# Mutating a minibinder against haloacid dehalogenase

The target is a haloacid dehalogenase, from an enzyme family known for cleaving carbon–halogen bonds. Its sequence is: MTSLSPGSADALLFDLGRVVLDIDFSKAIACWAGHAGCKPEAIVARYVRDSEAYRLHEVGKISDEEYFASLRASLGIGISDAQFLEGWNAIFAGEMPDVAELLPRAAKQMPLYAFSNTNQPHVDHFSKEYADLLGHFRELYLSSSIGLRKPDAAAFDHVVAAIGVPARRIVFFDDLAENVEGARARGLTAVHVTSPRDVGDALEALGI

The 67-residue minibinder starts as: MKSREEKVKELIEMALEAASKTDNEDKKRKLYYIAFQLKNNDTDDKFYVRRGYYTLEEIKEMIKELR

The predicted pose of the binder on its target:
């Protein structure tokens, strides 16, 4: 594995959720429970994030309407599409301050890219809400747009080809071990983010 | 000696019980979020809780502080 040193990278590739953007699912839970007239405990008990529908939605293979109907049904809540979407987008709780403040300086040194498993409603929302922050990225590789998701080999190969530098010259930041391992299997250098300071420490090691 | 899965389940129950007992809406929301994260968020040694990553032991202390 290539260690981080000054001059060892030509591009940086960032996950968004929980790395660049703060995520607070309690806001979705509160919003949905409020509209449904139920206790938040019921939503917590019934919510299953990692389902086939969730994965298909992340690659654009089922519609927003289809996915939201499926999730409302599994949660047992009878709220409108608009009420559900309100909670769905409420999860974005701001920038990760330790990382967000570093992006402008890093962008002056080399191109920055984002690589996110996401969905079009979230993309529509965070692209507007965080336009200034996301403007530091040269390109956003979004699973719902490219039809491929982490940790699939094809997804990393697509992004590496699109960036146009050797995989070993890209440093990838993600908080999920499976995504980190997926990147390493395709030849990228990867930092497993387990603290907000991990991004800053890696940039320092790179001379940024 | 308890398995990691048993420890996670106990912390979920502890967080939900604490949430049911507090009248402080901010504490209640944080406790539901912790329970949600413990249930839904991962395969790793640490759990994401708003701007931070925490071990099960640290999460236990967070729940105690919110009770």
């Amino acid at each position: 594995m290539t260690s981080l040193s000054p001059g060892s990278a030509d591009a940086l590739l960032f996950d968004l959720g929980r790395v660049v953007l703060d995520i607070d699912f309690s806001k979705a839970i509160a919003c949905w429970a409020g509209h449904a007239g139920c206790k938040p405990e019921a939503i917590v008990a019934r919510y299953v994030r990692d389902s086939e529908a969730y994965r298909l939605h992340e690659v654009g293979k089922i519609s927003d309407e289809e996915y939201f109907a499926s999730l409302r049904a599994s949660l047992g809540i009878g709220i409108s599409d608009a009420q559900f979407l309100e909670g769905w987008n409420a999860i974005f709780a701001g920038e990760m301050p330790d990382v967000a403040e570093l992006l402008p300086r890093a962008a002056k040194q080399m191109p920055l890219y984002a690589f996110s498993n996401t969905n079009q409603p979230h993309v529509d929302h965070f692209s507007k809400e965080y336009a200034d922050l996301l403007g530091h990225f040269r390109e956003l590789y979004l699973s719902s747009s490219i039809g491929l998701r982490k940790p699939d080999a094809a997804a990393f190969d697509h992004v590496v080809a699109a960036i146009g530098v050797p995989a070993r010259r890209i440093v990838f930041f993600d908080d999920l071990a499976e995504n980190v391992e997926g990147a390493r299997a395709r030849g990228l250098t990867a930092v497993h983010v387990t603290s907000p300071r991990d991004v800053g420490d890696a940039l320092e090691a790179l001379g940024i | 000696m308890k398995s990691r899965e048993e420890k996670v389940k106990e912390l979920i129950e502890m967080a939900l019980e604490a949430a049911s007992k507090t009248d402080n809406e901010d504490k209640k929301r944080k406790l539901y979020y912790i329970a949600f994260q413990l249930k839904n968020n991962d395969t790793d040694d640490k759990f994401y809780v708003r701007r931070g990553y925490y071990t099960l032991e640290e999460i236990k202390e967070m729940i105690k502080e919110l009770r």

The site spans a helical region of the target, including Phe25, Ile29, Glu41 and Val44, and neighboring loops that carry Arg18, Asp22, Tyr47, Met96 and Val193 through Pro196. The binder meets the helical region mainly with its second helix, and reaches the loops with two strands and the turn between them.

The structures and binding outcomes here are all predictions, with no experimental measurements behind them. Each variant is made from, and compared with, the best design so far, called the template.

## Gly52 to Asn

With Gly52 mutated to Asn, the design is more likely to bind, by the model. Glycine at this position in the second strand only grazes the target's Pro196, whereas asparagine rests against it. The side chain probably fills a little unused space, and this variant becomes the template.

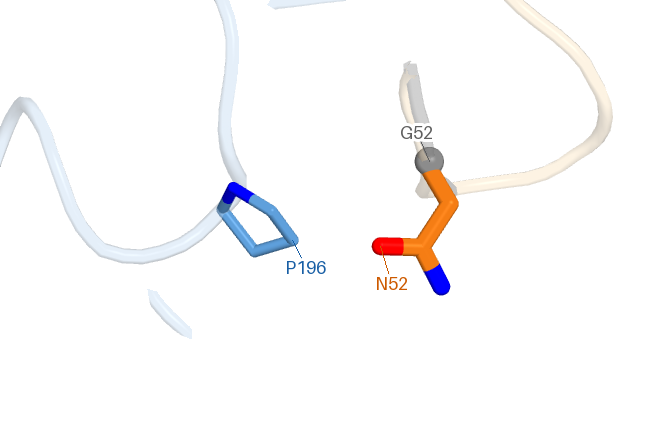
Gly52 to Asn beside the target's Pro196, with the old residue in gray, the new one in orange and the target in blue. Only one of the repeated predictions is pictured each time, with dashes for its possible hydrogen bonds; the text counts only contacts that most of the models share.

## Tyr53 to Phe

Mutating Tyr53 to Phe leaves the predicted likelihood of binding about the same. Either ring, on the second strand, lies against the target's Asp175, Val193, Thr194 and Ser195. Phenylalanine gives up a hydrogen bond to the backbone of the target's Arg18, so the hydroxyl looks dispensable. Elsewhere, binder Asn40 gains contact with target Arg49, while binder Asn52 leaves Pro196. The template keeps tyrosine.

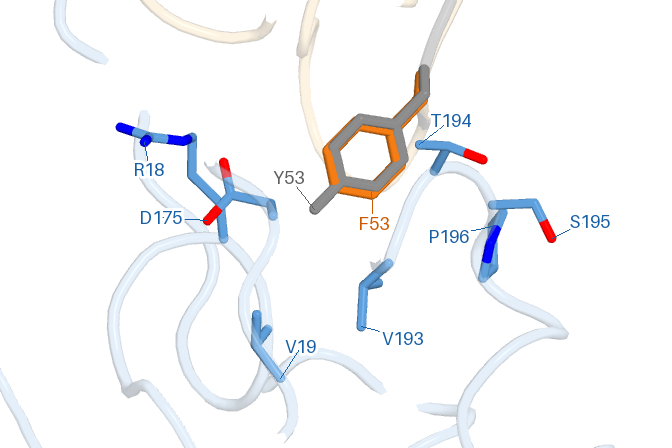
Tyr53 to Phe among the target's Arg18, Asp175 and Val193 through Pro196.

## Tyr53 to Gln

Tyr53 to Gln makes binding far less likely, by the model, and the binder can no longer be placed reliably. Glutamine can form hydrogen bonds but has no broad, flat face. Taken with the phenylalanine result, this suggests that the ring is what these target loops need. The mutation is dropped.

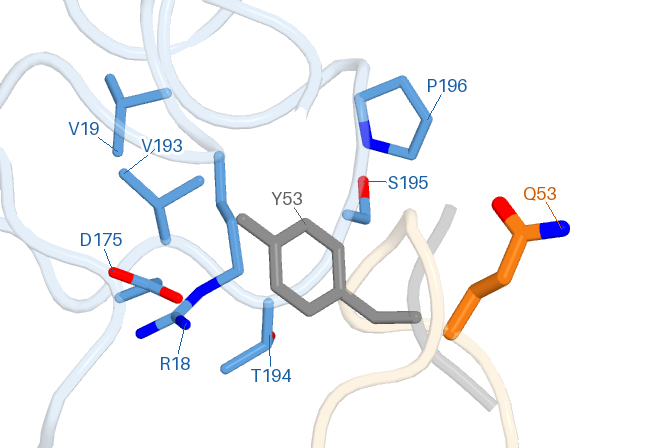
Tyr53 to Gln, laid onto the template's pose, near the target's Arg18, Asp175 and Thr194.

## Phe36 to Met, Tyr48 to Ile and Tyr53 to Phe

A variant combining Phe36 to Met, Tyr48 to Ile and Tyr53 to Phe is predicted to be far less likely to bind, and has no dependable pose. In the template, Phe36 on the second helix meets the target's Phe25, Ile29 and Tyr47, and Tyr48 on the first strand meets its Arg18, Ile23 and Met96. Since Phe53 is tolerated alone, suspicion falls on the two lost rings, though their effects cannot be separated. The template stands.

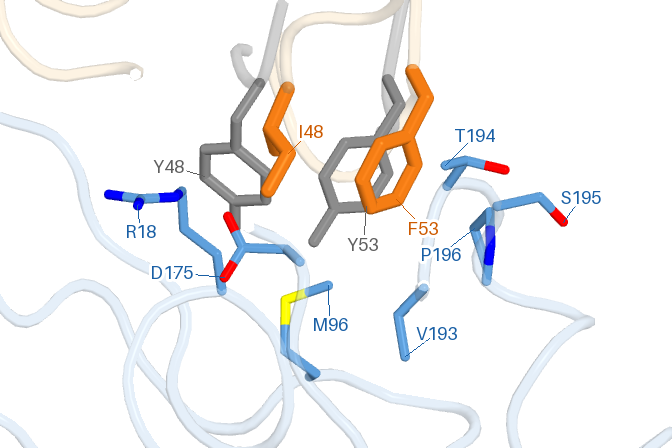
Tyr53 to Phe and Tyr48 to Ile, with the target's Arg18, Met96, Asp175 and Thr194.

## Tyr32 to Ala and Asn52 to Leu

Together, Tyr32 to Ala and Asn52 to Leu make the design much less likely to bind in the model. No convincing complex emerges. Alanine removes a second-helix ring that covers the target's Pro40 and Glu41 and hydrogen-bonds to that glutamate, while leucine replaces a small polar residue just after the turn. Either could be responsible, and neither is kept.

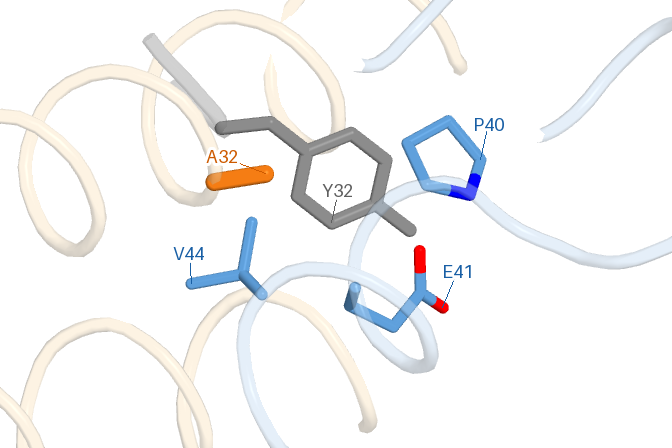
Tyr32 to Ala opposite the target's Pro40, Glu41 and Val44.

## Phe36 to Ile

By the model, the Phe36 to Ile variant is less likely to bind. Isoleucine still touches the target's Phe25 and Ile29 and picks up Ser26 and Val44, but loses Tyr47. Binder Asn40 and Arg51 also lose hydrogen bonds, to target Arg49 and Asp22 respectively, and binder Tyr48 parts from target Ile23. The shorter, branched side chain may change how the whole binder sits. Phe36 stays.

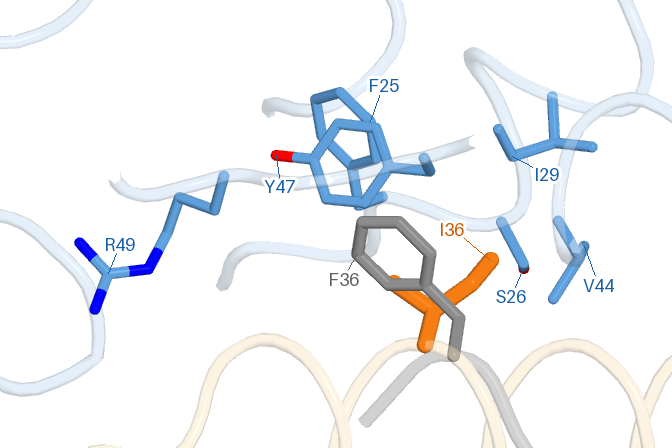
Phe36 to Ile amid the target's Phe25, Ser26, Ile29, Val44 and Tyr47.

## Leu16 to Asn and Tyr33 to Lys

Pairing Leu16 to Asn with Tyr33 to Lys makes predicted binding far less likely, with the binder's placement uncertain. In the template, Leu16 on the first helix just brushes the target's Glu41 and Val44. Tyr33 on the second lies over the target's Asp24 and Ser26 and hydrogen-bonds to the Ile23 backbone. Asparagine might unsettle its helix, or lysine might fit poorly, but the pair does not tell us which. Both are discarded.

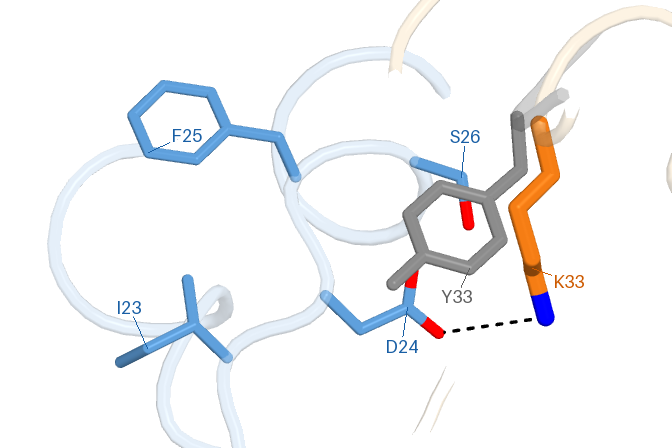
Tyr33 to Lys beside the target's Ile23 through Ser26.

## Tyr48 to Gly

The Tyr48 to Gly variant is far less likely to bind, according to the model, which finds no trustworthy pose. Glycine removes both the ring that meets the target's Arg18, Ile23 and Met96 and the hydroxyl bonded to its Asp22. That probably leaves a gap and may also loosen the strand. The template is unchanged.

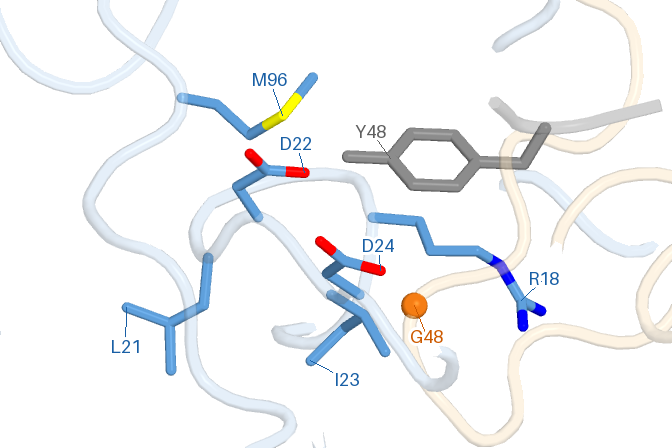
Tyr48 to Gly, laid onto the template's pose, with the target's Arg18, Asp22, Ile23 and Met96.

## Tyr33 to Ser

Changing Tyr33 to Ser gives a design the model finds more likely to bind. The ring contacts and the bond to the target's Ile23 backbone give way to hydrogen bonds with its Asp24 and Ser26. Binder Lys39 settles against target Val44 and Ala45, although it loses its bond to the Val44 backbone. A small hydroxyl-bearing residue seems to suit this polar spot, and Ser33 joins the template.

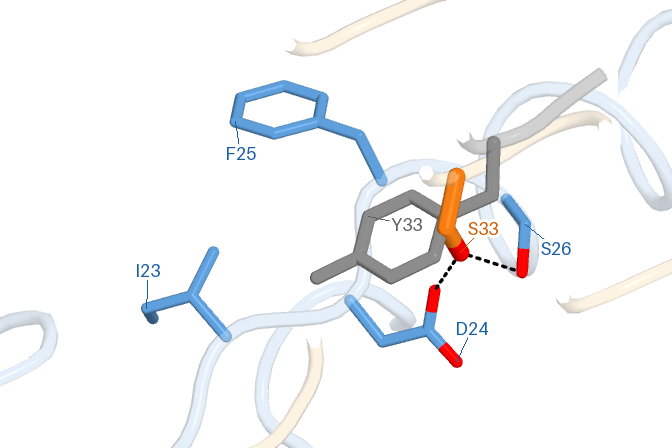
Tyr33 to Ser next to the target's Ile23, Asp24, Phe25 and Ser26.

## Tyr48 to Phe, Arg51 to Gly and Tyr53 to Phe

With Tyr48 to Phe, Arg51 to Gly and Tyr53 to Phe, the design is about as likely to bind as before, by the model. Both rings keep their neighbors while losing their hydrogen bonds. In the turn, Gly51 retains a backbone bond to the target's Asp22 but no longer reaches its Met96 or Pro97.

The salt bridges from binder Arg50 and Arg51 to Asp22 disappear too, and binder Arg29 gains a backbone bond to target Ser26. Those bridges therefore appear nonessential, though gains and losses could be cancelling. None of these mutations is carried forward here.

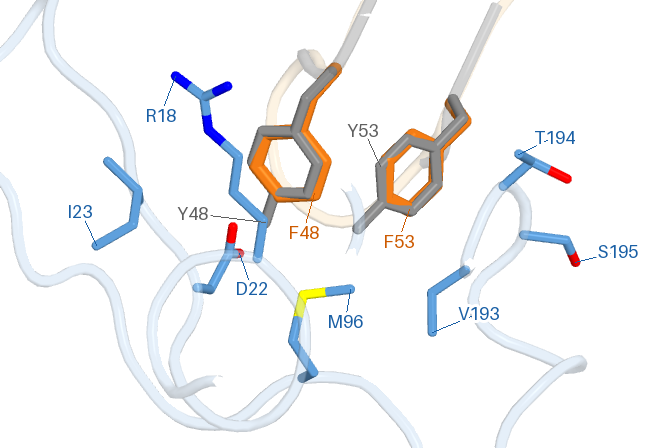
Tyr53 to Phe and Tyr48 to Phe, with the target's Arg18, Asp22, Met96 and Thr194.

## Tyr32 to Leu and Tyr48 to Phe

Binding is predicted to be more likely when Tyr32 to Leu accompanies Tyr48 to Phe. Leu32 stays against the target's Pro40 and Glu41, and Phe48 against its Arg18, Ile23 and Met96, each without tyrosine's hydrogen bond. Target Glu41 now takes a salt bridge from binder Lys28 and a backbone hydrogen bond from binder Ser20. Leucine may free the glutamate for these partners, but neither mutation is tested alone. Both enter the template.

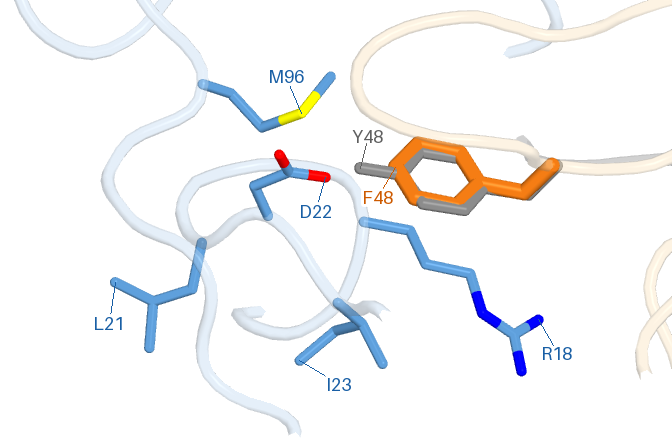
Tyr48 to Phe among the target's Arg18, Leu21, Asp22, Ile23 and Met96.

## Asn40 to Arg, Asn41 to Phe and Asp44 to Glu

The variant carrying Asn40 to Arg, Asn41 to Phe and Asp44 to Glu is more likely to bind, by the model. At the end of the second helix, Arg40 trades a bond to the target's Arg49 backbone for contact with its Tyr47 and Tyr54. In the following loop, where Asn41 has no steady partner, Phe41 reaches the target's Arg18, Phe25 and Leu176. Asp44 simply touches target Ala177, whereas Glu44 bonds to its backbone and leans on Leu176.

Binder Gln37 also gains target Phe25, while binder Ser20, Ser33 and Asp42 each lose a polar interaction. The added nonpolar burial plausibly outweighs those losses, though no single mutation can be credited. This becomes the template.

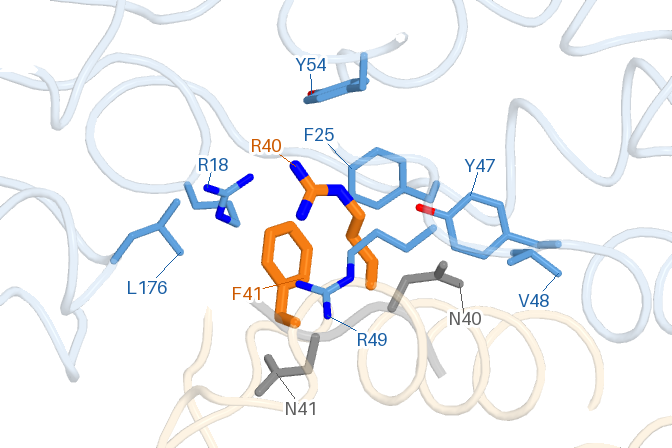
Asn40 to Arg and Asn41 to Phe, with the target's Arg18, Phe25, Tyr47, Tyr54 and Leu176.

## Leu32 to Tyr, Arg40 to His and Lys46 to Glu

Leu32 to Tyr, Arg40 to His and Lys46 to Glu together leave the design far less likely to bind in the model, with no reliable docking. Histidine may fall short of the target tyrosines that arginine reaches. Glutamate reverses the charge at loop position 46 and cannot donate lysine's hydrogen bond to the target's Thr194 backbone. Tyr32 is accommodated in earlier templates, but the cause remains unresolved. The variant is set aside.

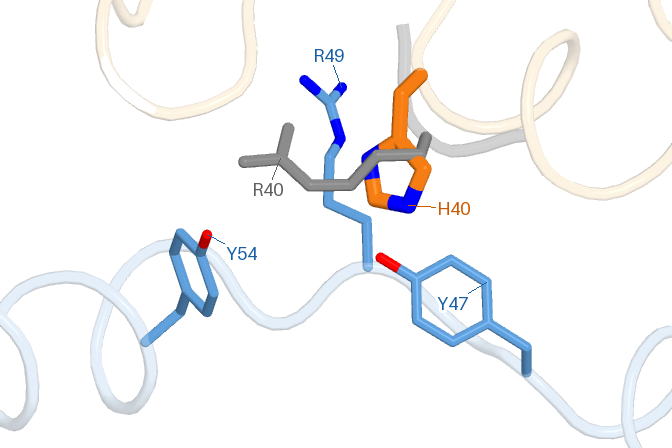
Arg40 to His, laid onto the template's pose, near the target's Tyr47, Arg49 and Tyr54.

## Lys46 to His

After Lys46 to His, predicted binding is about as likely as in the template. Histidine keeps the contact with the target's Thr194 but loses the bond to its backbone, suggesting that this bond contributes little. Lysine is retained.

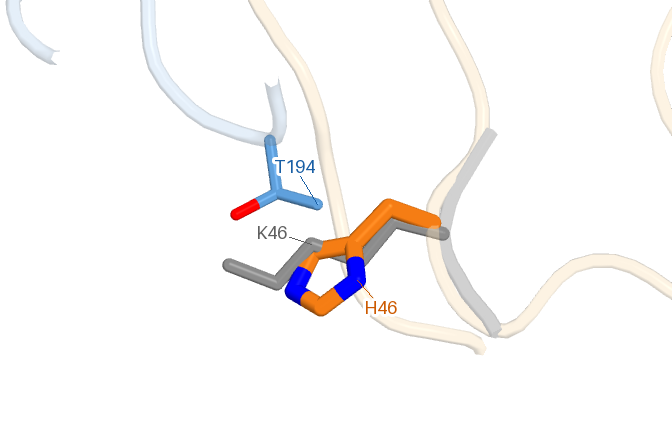
Lys46 to His beside the target's Thr194.

## Ser33 to Trp, Phe36 to Met and Phe41 to Trp

By the model, a variant with Ser33 to Trp, Phe36 to Met and Phe41 to Trp is far less likely to bind. Trp33 covers the target's Asp24 and Ser26, which serine now only skims, and bonds to Asp24. However, Met36 loses target Ile29, and both Trp41 and binder Gln37 lose target Phe25. Binder Arg40 gains a bond to target Tyr47 but leaves Tyr54, and binder Phe48 leaves target Ile23. Poorer packing around Phe25 is a reasonable explanation, without singling out one mutation. The template stays.

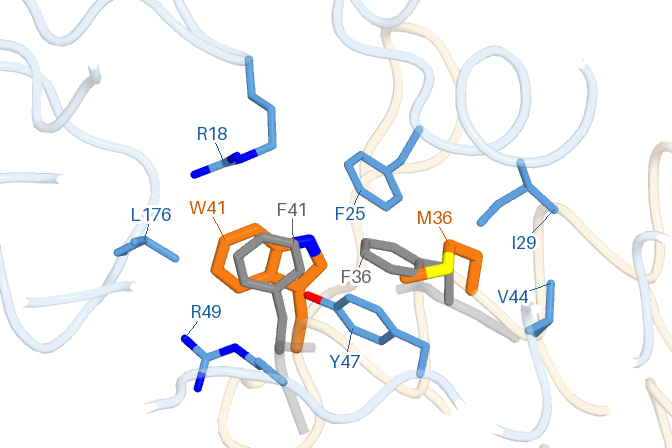
Phe36 to Met and Phe41 to Trp, with the target's Arg18, Phe25, Ile29, Tyr47 and Leu176.

## What this target wants from a binder

The best design carries Tyr32 to Leu, Tyr33 to Ser, Asn40 to Arg, Asn41 to Phe, Asp44 to Glu, Tyr48 to Phe and Gly52 to Asn. It is far more likely to bind than the starting design, by the model, and its interface is confidently predicted.

Its sequence is: MKSREEKVKELIEMALEAASKTDNEDKKRKLLSIAFQLKRFDTEDKFFVRRNYYTLEEIKEMIKELR

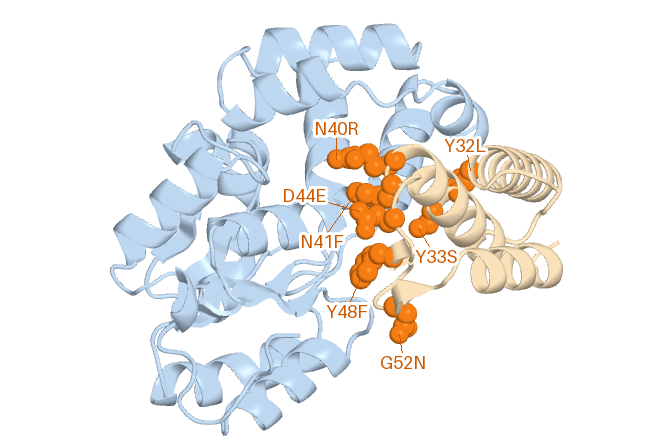
The whole final complex, with the target in pale blue, the binder in pale orange and side chains that differ from the start as orange spheres.

The predictions favor aromatic rings at the binder's main contact points: Phe36 against the target's Phe25, Ile29 and Tyr47, position 48 against its Arg18, Ile23 and Met96, and position 53 along its Val193 through Ser195. Either Phe or Tyr serves at 48 and 53. Small polar residues are favored at 33 and 52, as Ser and Asn. Leu32 by the target's Pro40, and Arg40, Phe41 and Glu44 spanning its Tyr54, Phe25 and Leu176, are supported only in combinations.

The predictions argue against removing the rings at 36, 48 or 53, and suggest caution with tryptophan at 33 and 41. Individual hydrogen bonds and salt bridges often look expendable, provided the close packing is preserved.